User: A glutamate sits right beside a proline on a loop of thioredoxin, and in the model this antibody's heavy chain leans on both. Here are the sequences.
Target, thioredoxin: MEEIKSIDKNGLTLGYFSTPDCNVCKTLKPKVKELLGTRYPEVKFLYVDVSNDRELAAQLNVFAVPTLILFADGKESFRMSRFVGLDELGDKIGRIYNLYF
Starting design, variable domains of HC and LC: VH: EVQLQESGPSLVKPSQTLSLTCSVTGDSVTRRGWSWIRKFPGNKLEYMGYIARYGTTVYHPSLKSRISITRDTSKNQHYLQLSSVTTEDTATYYCANLRRDYWGEGTLVTVSA VL: DIVLTQSPATLSVTPGDSVSLSCRASQSVSSYLHWYQQKSHESPRLLIKYASTLLSGIPSRFSGSGSGTDFTLSINSVETEDFGMYFCQQGFRYPYTFGGGTKLEIK

Computed backbone of the complex, before any changes:
Amino acid sequence: MEEIKSIDKNGLTLGYFSTPDCNVCKTLKPKVKELLGTRYPEVKFLYVDVSNDRELAAQLNVFAVPTLILFADGKESFRMSRFVGLDELGDKIGRIYNLYF
Amino acid sequence: EVQLQESGPSLVKPSQTLSLTCSVTGDSVTRRGWSWIRKFPGNKLEYMGYIARYGTTVYHPSLKSRISITRDTSKNQHYLQLSSVTTEDTATYYCANLRRDYWGEGTLVTVSA
Amino acid sequence: DIVLTQSPATLSVTPGDSVSLSCRASQSVSSYLHWYQQKSHESPRLLIKYASTLLSGIPSRFSGSGSGTDFTLSINSVETEDFGMYFCQQGFRYPYTFGGGTKLEIK
């Protein structure tokens, strides 16, 4: 699982939108990274601290944290906000991943 | 049609490095991820590892200190290296893409003094 | 690692019999369980993906069922070409794992 600094226009990227003071985000992040590393190693991981990049968050209409967005070739495929279940996230990524790769 | 072909020595001495090549025709080595699987005497299959489309590798935990999977885009090949082999590494080695059901023919590697 | 336990280890049958092969996972693999056939001196061949999806070109006498931890491969009216090894494989988490196999042989 590769970590990147901006949305890649090629491949699959899971954007993880968070803030430093979001306790739920801190607990969820390592579990999401484990999910990608063990099930979806071709998905790139992008961490965004929305307190440091309000313009990007606004452009993507990210108004709550955590927000997870899967990008396929730079285009949003789906998103999940606030109450993110790992099983549901894994299933949603899997549907795109199995078609893409 | 996509074809995978393993090549390399059939006999390797203990403590040496086993090196195998998978040649890919009909598809680009950078378009997909590629796996190595081995079949031991007694019909046990082991998934050894995977090189992802973007170059990230995933290795079986028991092999992590000894295994390397790499690729060469100009030759359209990917490679398995397994260091410090013992007789327990004797197996038929396959390169594959499980998602597409692409398999090489397999190559028997015997580790013997 | 997710352990896949296949049973029975050997099935001896007469052509025309119907059989079921079992695969049990040590933890849930959802529906990411696949079935392979391997005949002597050949590479494995995928029969069923995602527990129940039959691949193109595989005879309809093959079917798969199950989810989570318990999976079954069924062959309705075994034909002589069906004899060989059958492996289940989980594609849920790396490292992927295979079952120990079931040998289908002529009685």
What do I need to know before we change anything?

Expert: That none of these binders has been made or tested: the structures and the binding effects are all computed. Residues are numbered sequentially along each chain. In the starting model, HC covers the target's P41 and E42 and reaches its Y97 and F101, while LC covers the target's T38, R39 and N98. That design is the first parent, and an edit is carried forward only if it is predicted to improve on the parent.

User: Step one is in CDR-H3: HC R to F at position 99. The arginine packs on the target's Y97 and F101. Is the variant predicted to retain less affinity than the parent?

Expert: Yes, it is predicted to retain far less, so R99 stays. The model finds no reliable placement for the phenylalanine. Aromatic neighbors might seem to welcome another ring, but F gives up arginine's charge and polarity, which probably matter here.

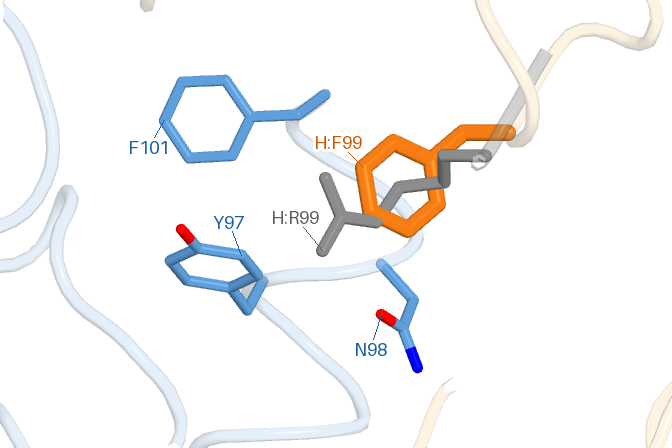
Close-up of HC R to F at position 99, with the old side chain gray, the new one orange and the target's Y97, N98 and F101 blue. Throughout, dashed lines are the polar contacts of just the one model drawn; the discussion ignores those that don't recur across predictions.

User: Next, in CDR-L3: LC F to S at position 92. The phenylalanine packs on the target's R39, and its backbone hydrogen-bonds to that residue. Is the edit expected to let the binder engage the target more strongly?

Expert: No, far less strongly by prediction, and the parent is unchanged. The serine has no dependable position in the model. It is small and has no ring to lay against R39, which is the likely loss.

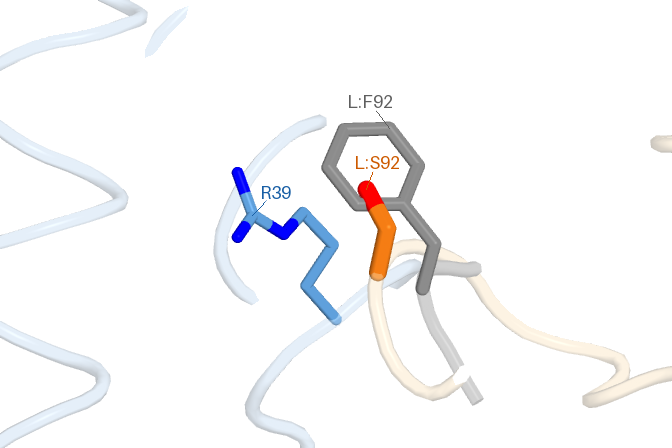
Close-up of LC F to S at position 92, with the target's R39.

User: Now CDR-H2: HC V to L at position 58. The valine only grazes the target's G37 and P41. Tell me if the edit compromises predicted binding.

Expert: Yes, binding is predicted to be compromised, though not as severely as in the first two steps. V58 stays. The leucine does pack on P41, but the backbone hydrogen bond from HC R53 to the target's E42 disappears. Perhaps the bulkier side chain disturbs its neighbors.

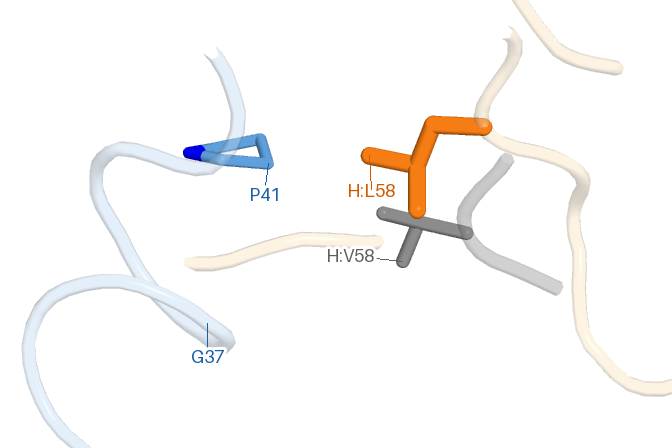
Close-up of HC V to L at position 58, with the target's G37 and P41.

User: Back to CDR-L3: LC Y to L at position 94. The tyrosine packs on the target's T38 and P41, and its backbone pairs with the backbone of T38. Rate it: helps, hurts or neutral?

Expert: Helps, by prediction, so L94 enters the parent. The backbone pairing with T38 survives, and the leucine still packs on P41, though its packing on T38 is no longer listed. A compact, greasy side chain probably suits the proline.

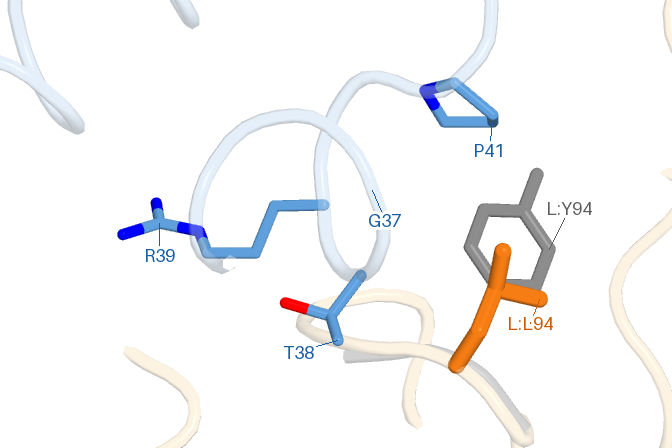
Close-up of LC Y to L at position 94, with the target's G37, T38, R39 and P41.

User: With L94 in place, HC R to L at position 99. The arginine now hydrogen-bonds to the target's N98 as well as packing on Y97 and F101. Is the variant predicted to hold less affinity than the parent?

Expert: Yes, far less by prediction, and R99 stays again. The leucine, like the phenylalanine before it, has no trustworthy placement. Both are uncharged and nonpolar, so neither can replace the arginine's hydrogen bond.

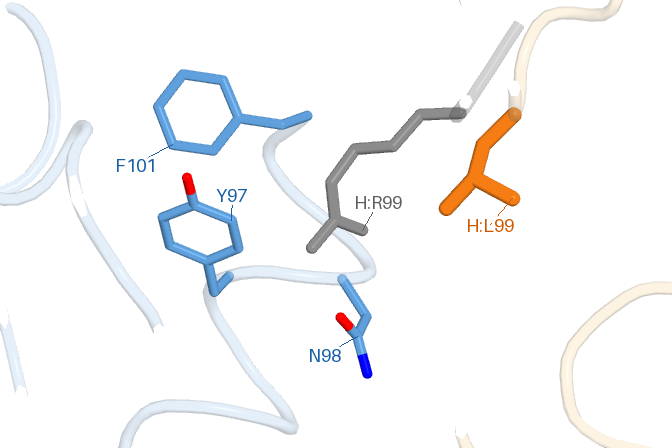
Close-up of HC R to L at position 99, with the target's Y97, N98 and F101.

User: In CDR-L1, LC S to D at position 31. The serine has no lasting contact with the target. Is the edit expected to strengthen the binder's grip?

Expert: No, the grip is predicted to be about as strong, and the parent keeps S31. The aspartate finds no lasting contact either, so the added charge apparently has little to act on.

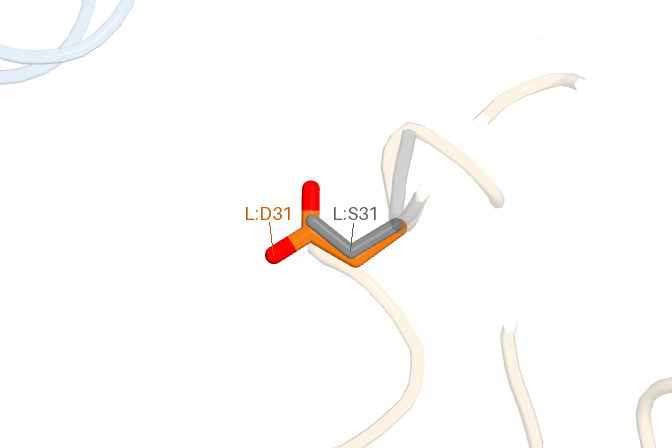
Close-up of LC S to D at position 31, where no target residue is close enough to be drawn.

User: One residue along, LC Y to I at position 32. The tyrosine packs on the target's N98 and hydrogen-bonds to it. Does that edit compromise predicted binding?

Expert: Yes, it is predicted to weaken binding, so Y32 stays. The isoleucine merely brushes N98. It has neither a ring nor a polar group, and N98 probably misses both.

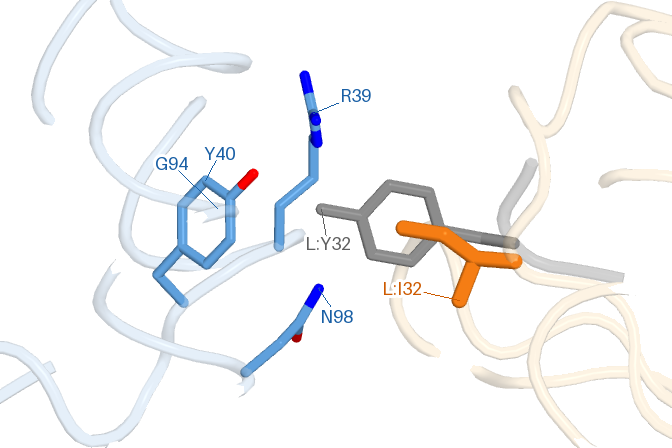
Close-up of LC Y to I at position 32, with the target's R39, Y40, G94 and N98.

User: This step pairs two LC edits: Y to K at position 32 and Y to A at position 50, in CDR-L2. Both tyrosines pack on the target's N98, and Y32 also hydrogen-bonds to it. Helps, hurts or neutral?

Expert: Hurts, by prediction, and neither edit is kept. K32 hardly meets N98, and A50 has no steady contact. HC R99 gains a hydrogen bond to the backbone of the target's F101, which evidently doesn't compensate. The likely cost is the lost aromatic cover over N98, but the pair can't be split.

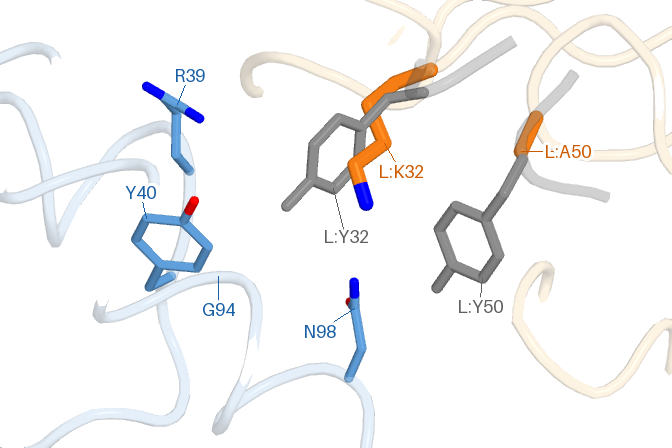
Close-up of LC Y to K at position 32 and LC Y to A at position 50, with the target's R39, Y40, G94 and N98.

User: Another pair: HC R to H at position 99 and LC R to K at position 93. R99 packs on the target's Y97 and F101 and hydrogen-bonds to N98. R93 packs on T38 and forms a salt bridge with E34. Is less affinity predicted than for the parent?

Expert: Yes, much less is predicted, and both arginines stay. H99 packs on N98 and F101 and hydrogen-bonds to their backbones, but loses Y97. K93 keeps T38 but loses the salt bridge, despite its positive charge. Either loss could contribute, and this step doesn't separate them.

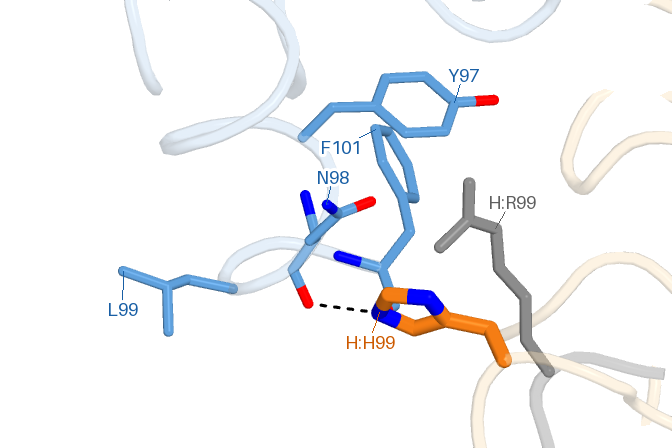
Close-up of HC R to H at position 99, with the target's Y97, N98, L99 and F101.

User: LC R to K at position 93 comes back, now with LC Y to F at position 32. The contacts at stake are R93's with the target's T38 and E34, and Y32's packing and hydrogen bond at N98. Is the pair expected to bind more strongly?

Expert: No, far less strongly by prediction, and the parent stands. Neither new side chain is placed reliably. F32 keeps the ring but lacks the hydroxyl, so it can't make the tyrosine's side-chain hydrogen bond. That may matter, but K93 changes at the same time.

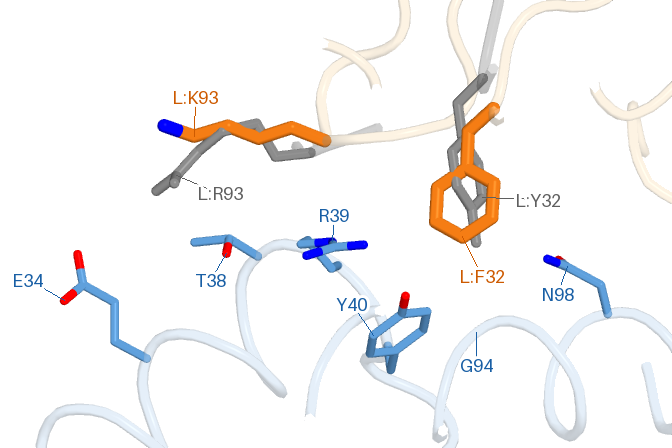
Close-up of LC Y to F at position 32 and LC R to K at position 93, with the target's E34, T38, R39, Y40, G94 and N98.

User: LC F to D at position 92 puts a negative charge near the target's R39, where the phenylalanine packs. Does it compromise predicted binding?

Expert: Yes, severely by prediction, and F92 stays. The aspartate has no reliable position, so the opposite charge brings no visible reward. Serine fared just as badly here. What the two share is a small, polar side chain without a ring.

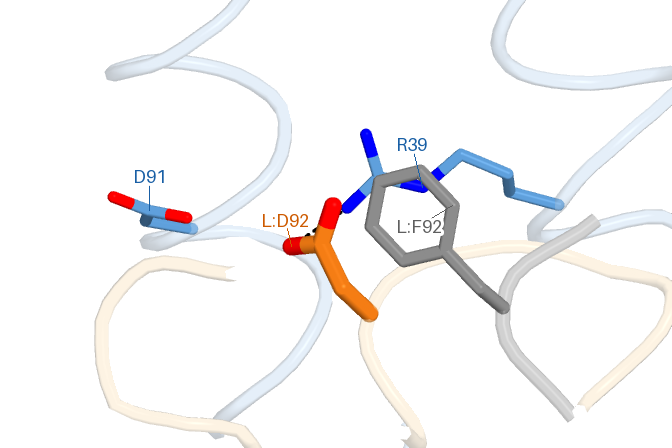
Close-up of LC F to D at position 92, with the target's R39 and D91.

User: Now HC R to M at position 53 with LC Y to Q at position 32. R53 packs on the target's E42 and F101, with a backbone hydrogen bond to E42. Y32 packs on N98 and hydrogen-bonds to it. Helps, hurts or neutral?

Expert: Hurts, and badly, by prediction; neither edit is kept. The whole binder settles differently in the model. M53 now packs on the target's L99 and Y100 and pairs with Y100 through the backbone, while Q32 hydrogen-bonds to the backbone of R39. Losing arginine's charge near E42 may contribute, but the shifted pose and the double edit blur the cause.

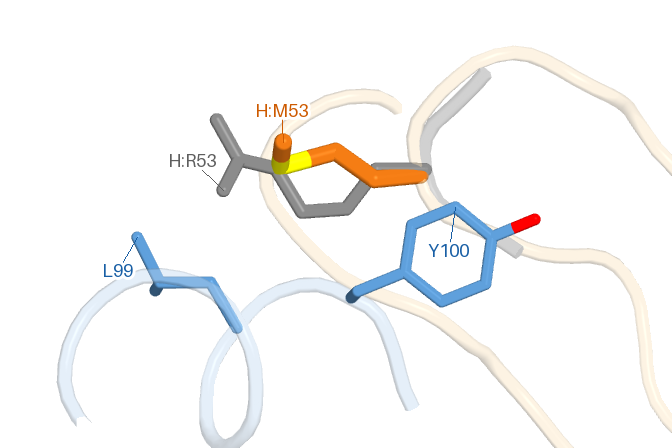
Close-up of HC R to M at position 53, the old binder laid onto the new pose, with the target's L99 and Y100.

User: HC T to N at position 56, in CDR-H2. The threonine just grazes the target's M1. Is less affinity predicted than for the parent?

Expert: No, more is predicted, so N56 joins L94 in the parent. The asparagine packs on M1, and that fuller contact may account for the gain.

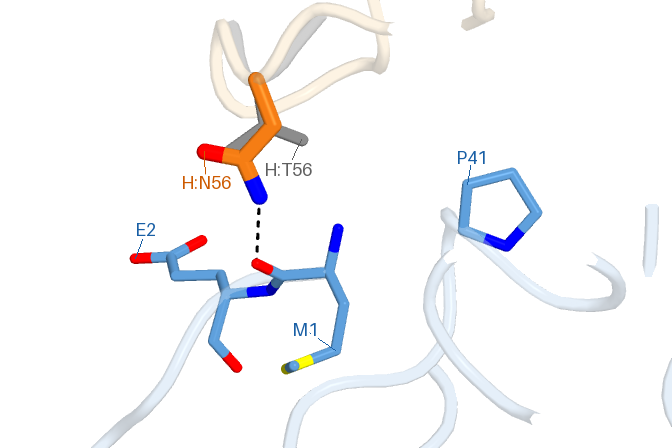
Close-up of HC T to N at position 56, with the target's M1, E2 and P41.

User: Two tyrosines change together: HC Y to M at position 50 and LC Y to K at position 50. The HC one packs on the target's P41 and hydrogen-bonds to E42; the LC one packs on N98 and hydrogen-bonds to it. Is stronger engagement expected?

Expert: No, weaker engagement is predicted, and both tyrosines stay. M50 still packs on P41 but has no hydrogen bond to E42, and K50 scarcely reaches N98. HC Y54 also loses its packing on the target's E2. New contacts from HC G33, A52 and R53 don't make up for this. Methionine can't supply the tyrosine's hydroxyl, but the blame can't be divided.

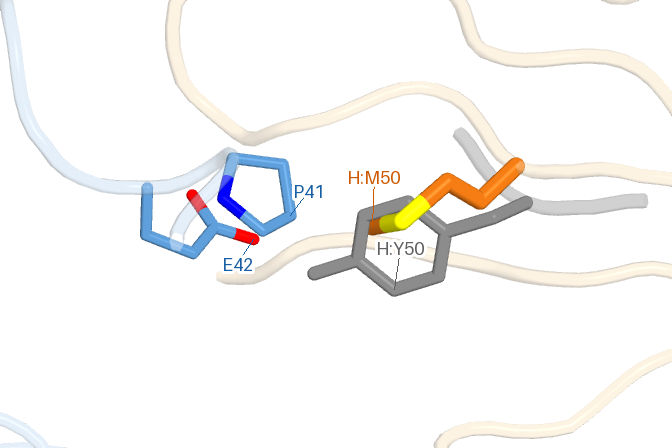
Close-up of HC Y to M at position 50, with the target's P41 and E42.

User: HC N to G at position 56 strips away the side chain that packs on the target's M1. Does it compromise predicted binding?

Expert: It doesn't; it is predicted to strengthen it, and G56 replaces N56 in the parent. The glycine has no steady contact, but HC Y54 now packs on M1 and hydrogen-bonds to its backbone. Y54 gives up the target's K44, and LC Y50 loses its hydrogen bond to N98. Glycine's small size may leave Y54 more room, though the mixed contacts don't settle it.

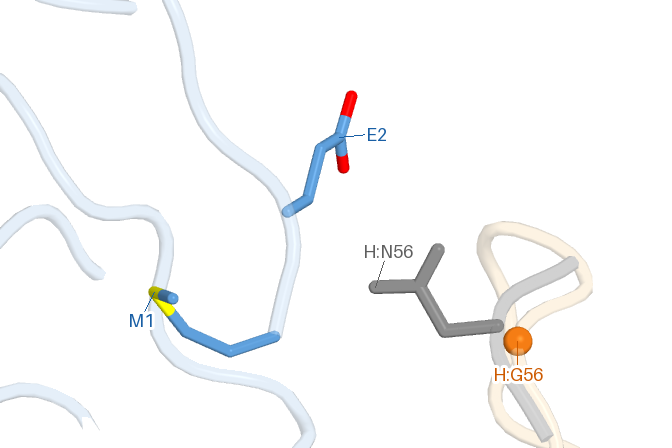
Close-up of HC N to G at position 56, with the target's M1 and E2.

User: Two more in CDR-H2: HC A to T at position 52 and HC Y to S at position 54. A52 only skims the target's E42. Y54 packs on M1 and E2 and hydrogen-bonds to the backbone of M1. Helps, hurts or neutral?

Expert: Helps, by prediction, and both edits are carried forward. T52 packs on P41 and E42, S54 hydrogen-bonds to E2, and HC Y50 now packs on E42 too. The M1 contacts go, as does a hydrogen bond from LC Y32 to the target's Y40. Small, polar side chains seem to suit this acidic edge, but the two edits share the credit.

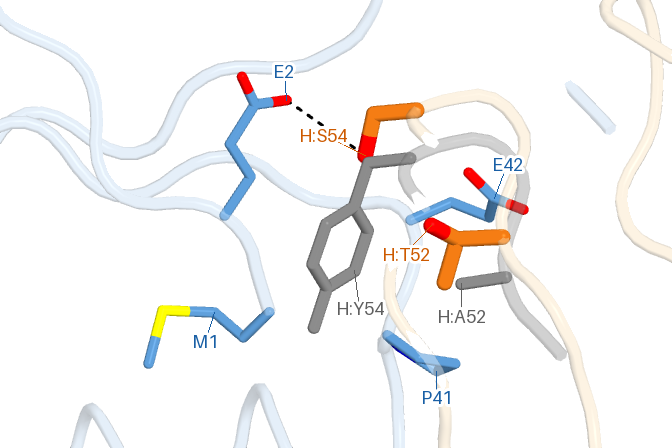
Close-up of HC A to T at position 52 and HC Y to S at position 54, with the target's M1, E2, P41 and E42.

User: Which design is the overall best, then?

Expert: This latest one, predicted to bind far better than the start. It carries LC L94 and HC T52, S54 and G56.
Final design, HC and LC: VH: EVQLQESGPSLVKPSQTLSLTCSVTGDSVTRRGWSWIRKFPGNKLEYMGYITRSGGTVYHPSLKSRISITRDTSKNQHYLQLSSVTTEDTATYYCANLRRDYWGEGTLVTVSA VL: DIVLTQSPATLSVTPGDSVSLSCRASQSVSSYLHWYQQKSHESPRLLIKYASTLLSGIPSRFSGSGSGTDFTLSINSVETEDFGMYFCQQGFRLPYTFGGGTKLEIK

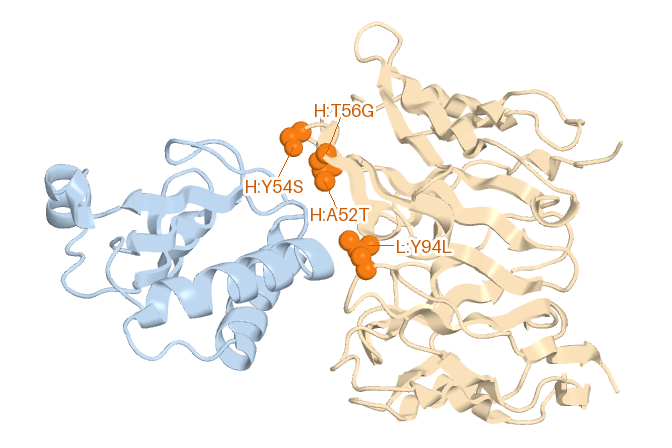
The whole final complex, target pale blue and binder pale orange, with the side chains that differ from the start as orange spheres.

User: So what does this target want from a binder?

Expert: Around the target's Y97, N98 and F101, the predictions favor arginine at HC 99. Phenylalanine and leucine each fail there alone; histidine fails too, but alongside another edit. At LC 92 they favor a phenylalanine against R39, not a small polar or acidic residue.

For N98, they favor tyrosine at LC 32. Isoleucine is worse on its own, while lysine, phenylalanine and glutamine were tried only in pairs. Tyrosine at LC 50 looks useful, with the same caution.

Against P41, leucine at LC 94 is favored over tyrosine, and valine at HC 58 over leucine, so greasy contact helps only where it fits. Near E42, keeping HC Y50 and R53 is the safer reading, though both were tested only in pairs. Threonine at HC 52 and serine at HC 54 are favored together, and glycine at HC 56 over asparagine or threonine. LC R93 is best left alone, since lysine appears only in failing pairs, and LC 31 seems not to matter for the one change tried.

The things to avoid are swapping the arginine at HC 99 for a greasy side chain, stripping the ring from LC 92, and judging an edit by its own contacts alone: HC L58 gains one and is predicted worse, while HC G56 loses one and is predicted better.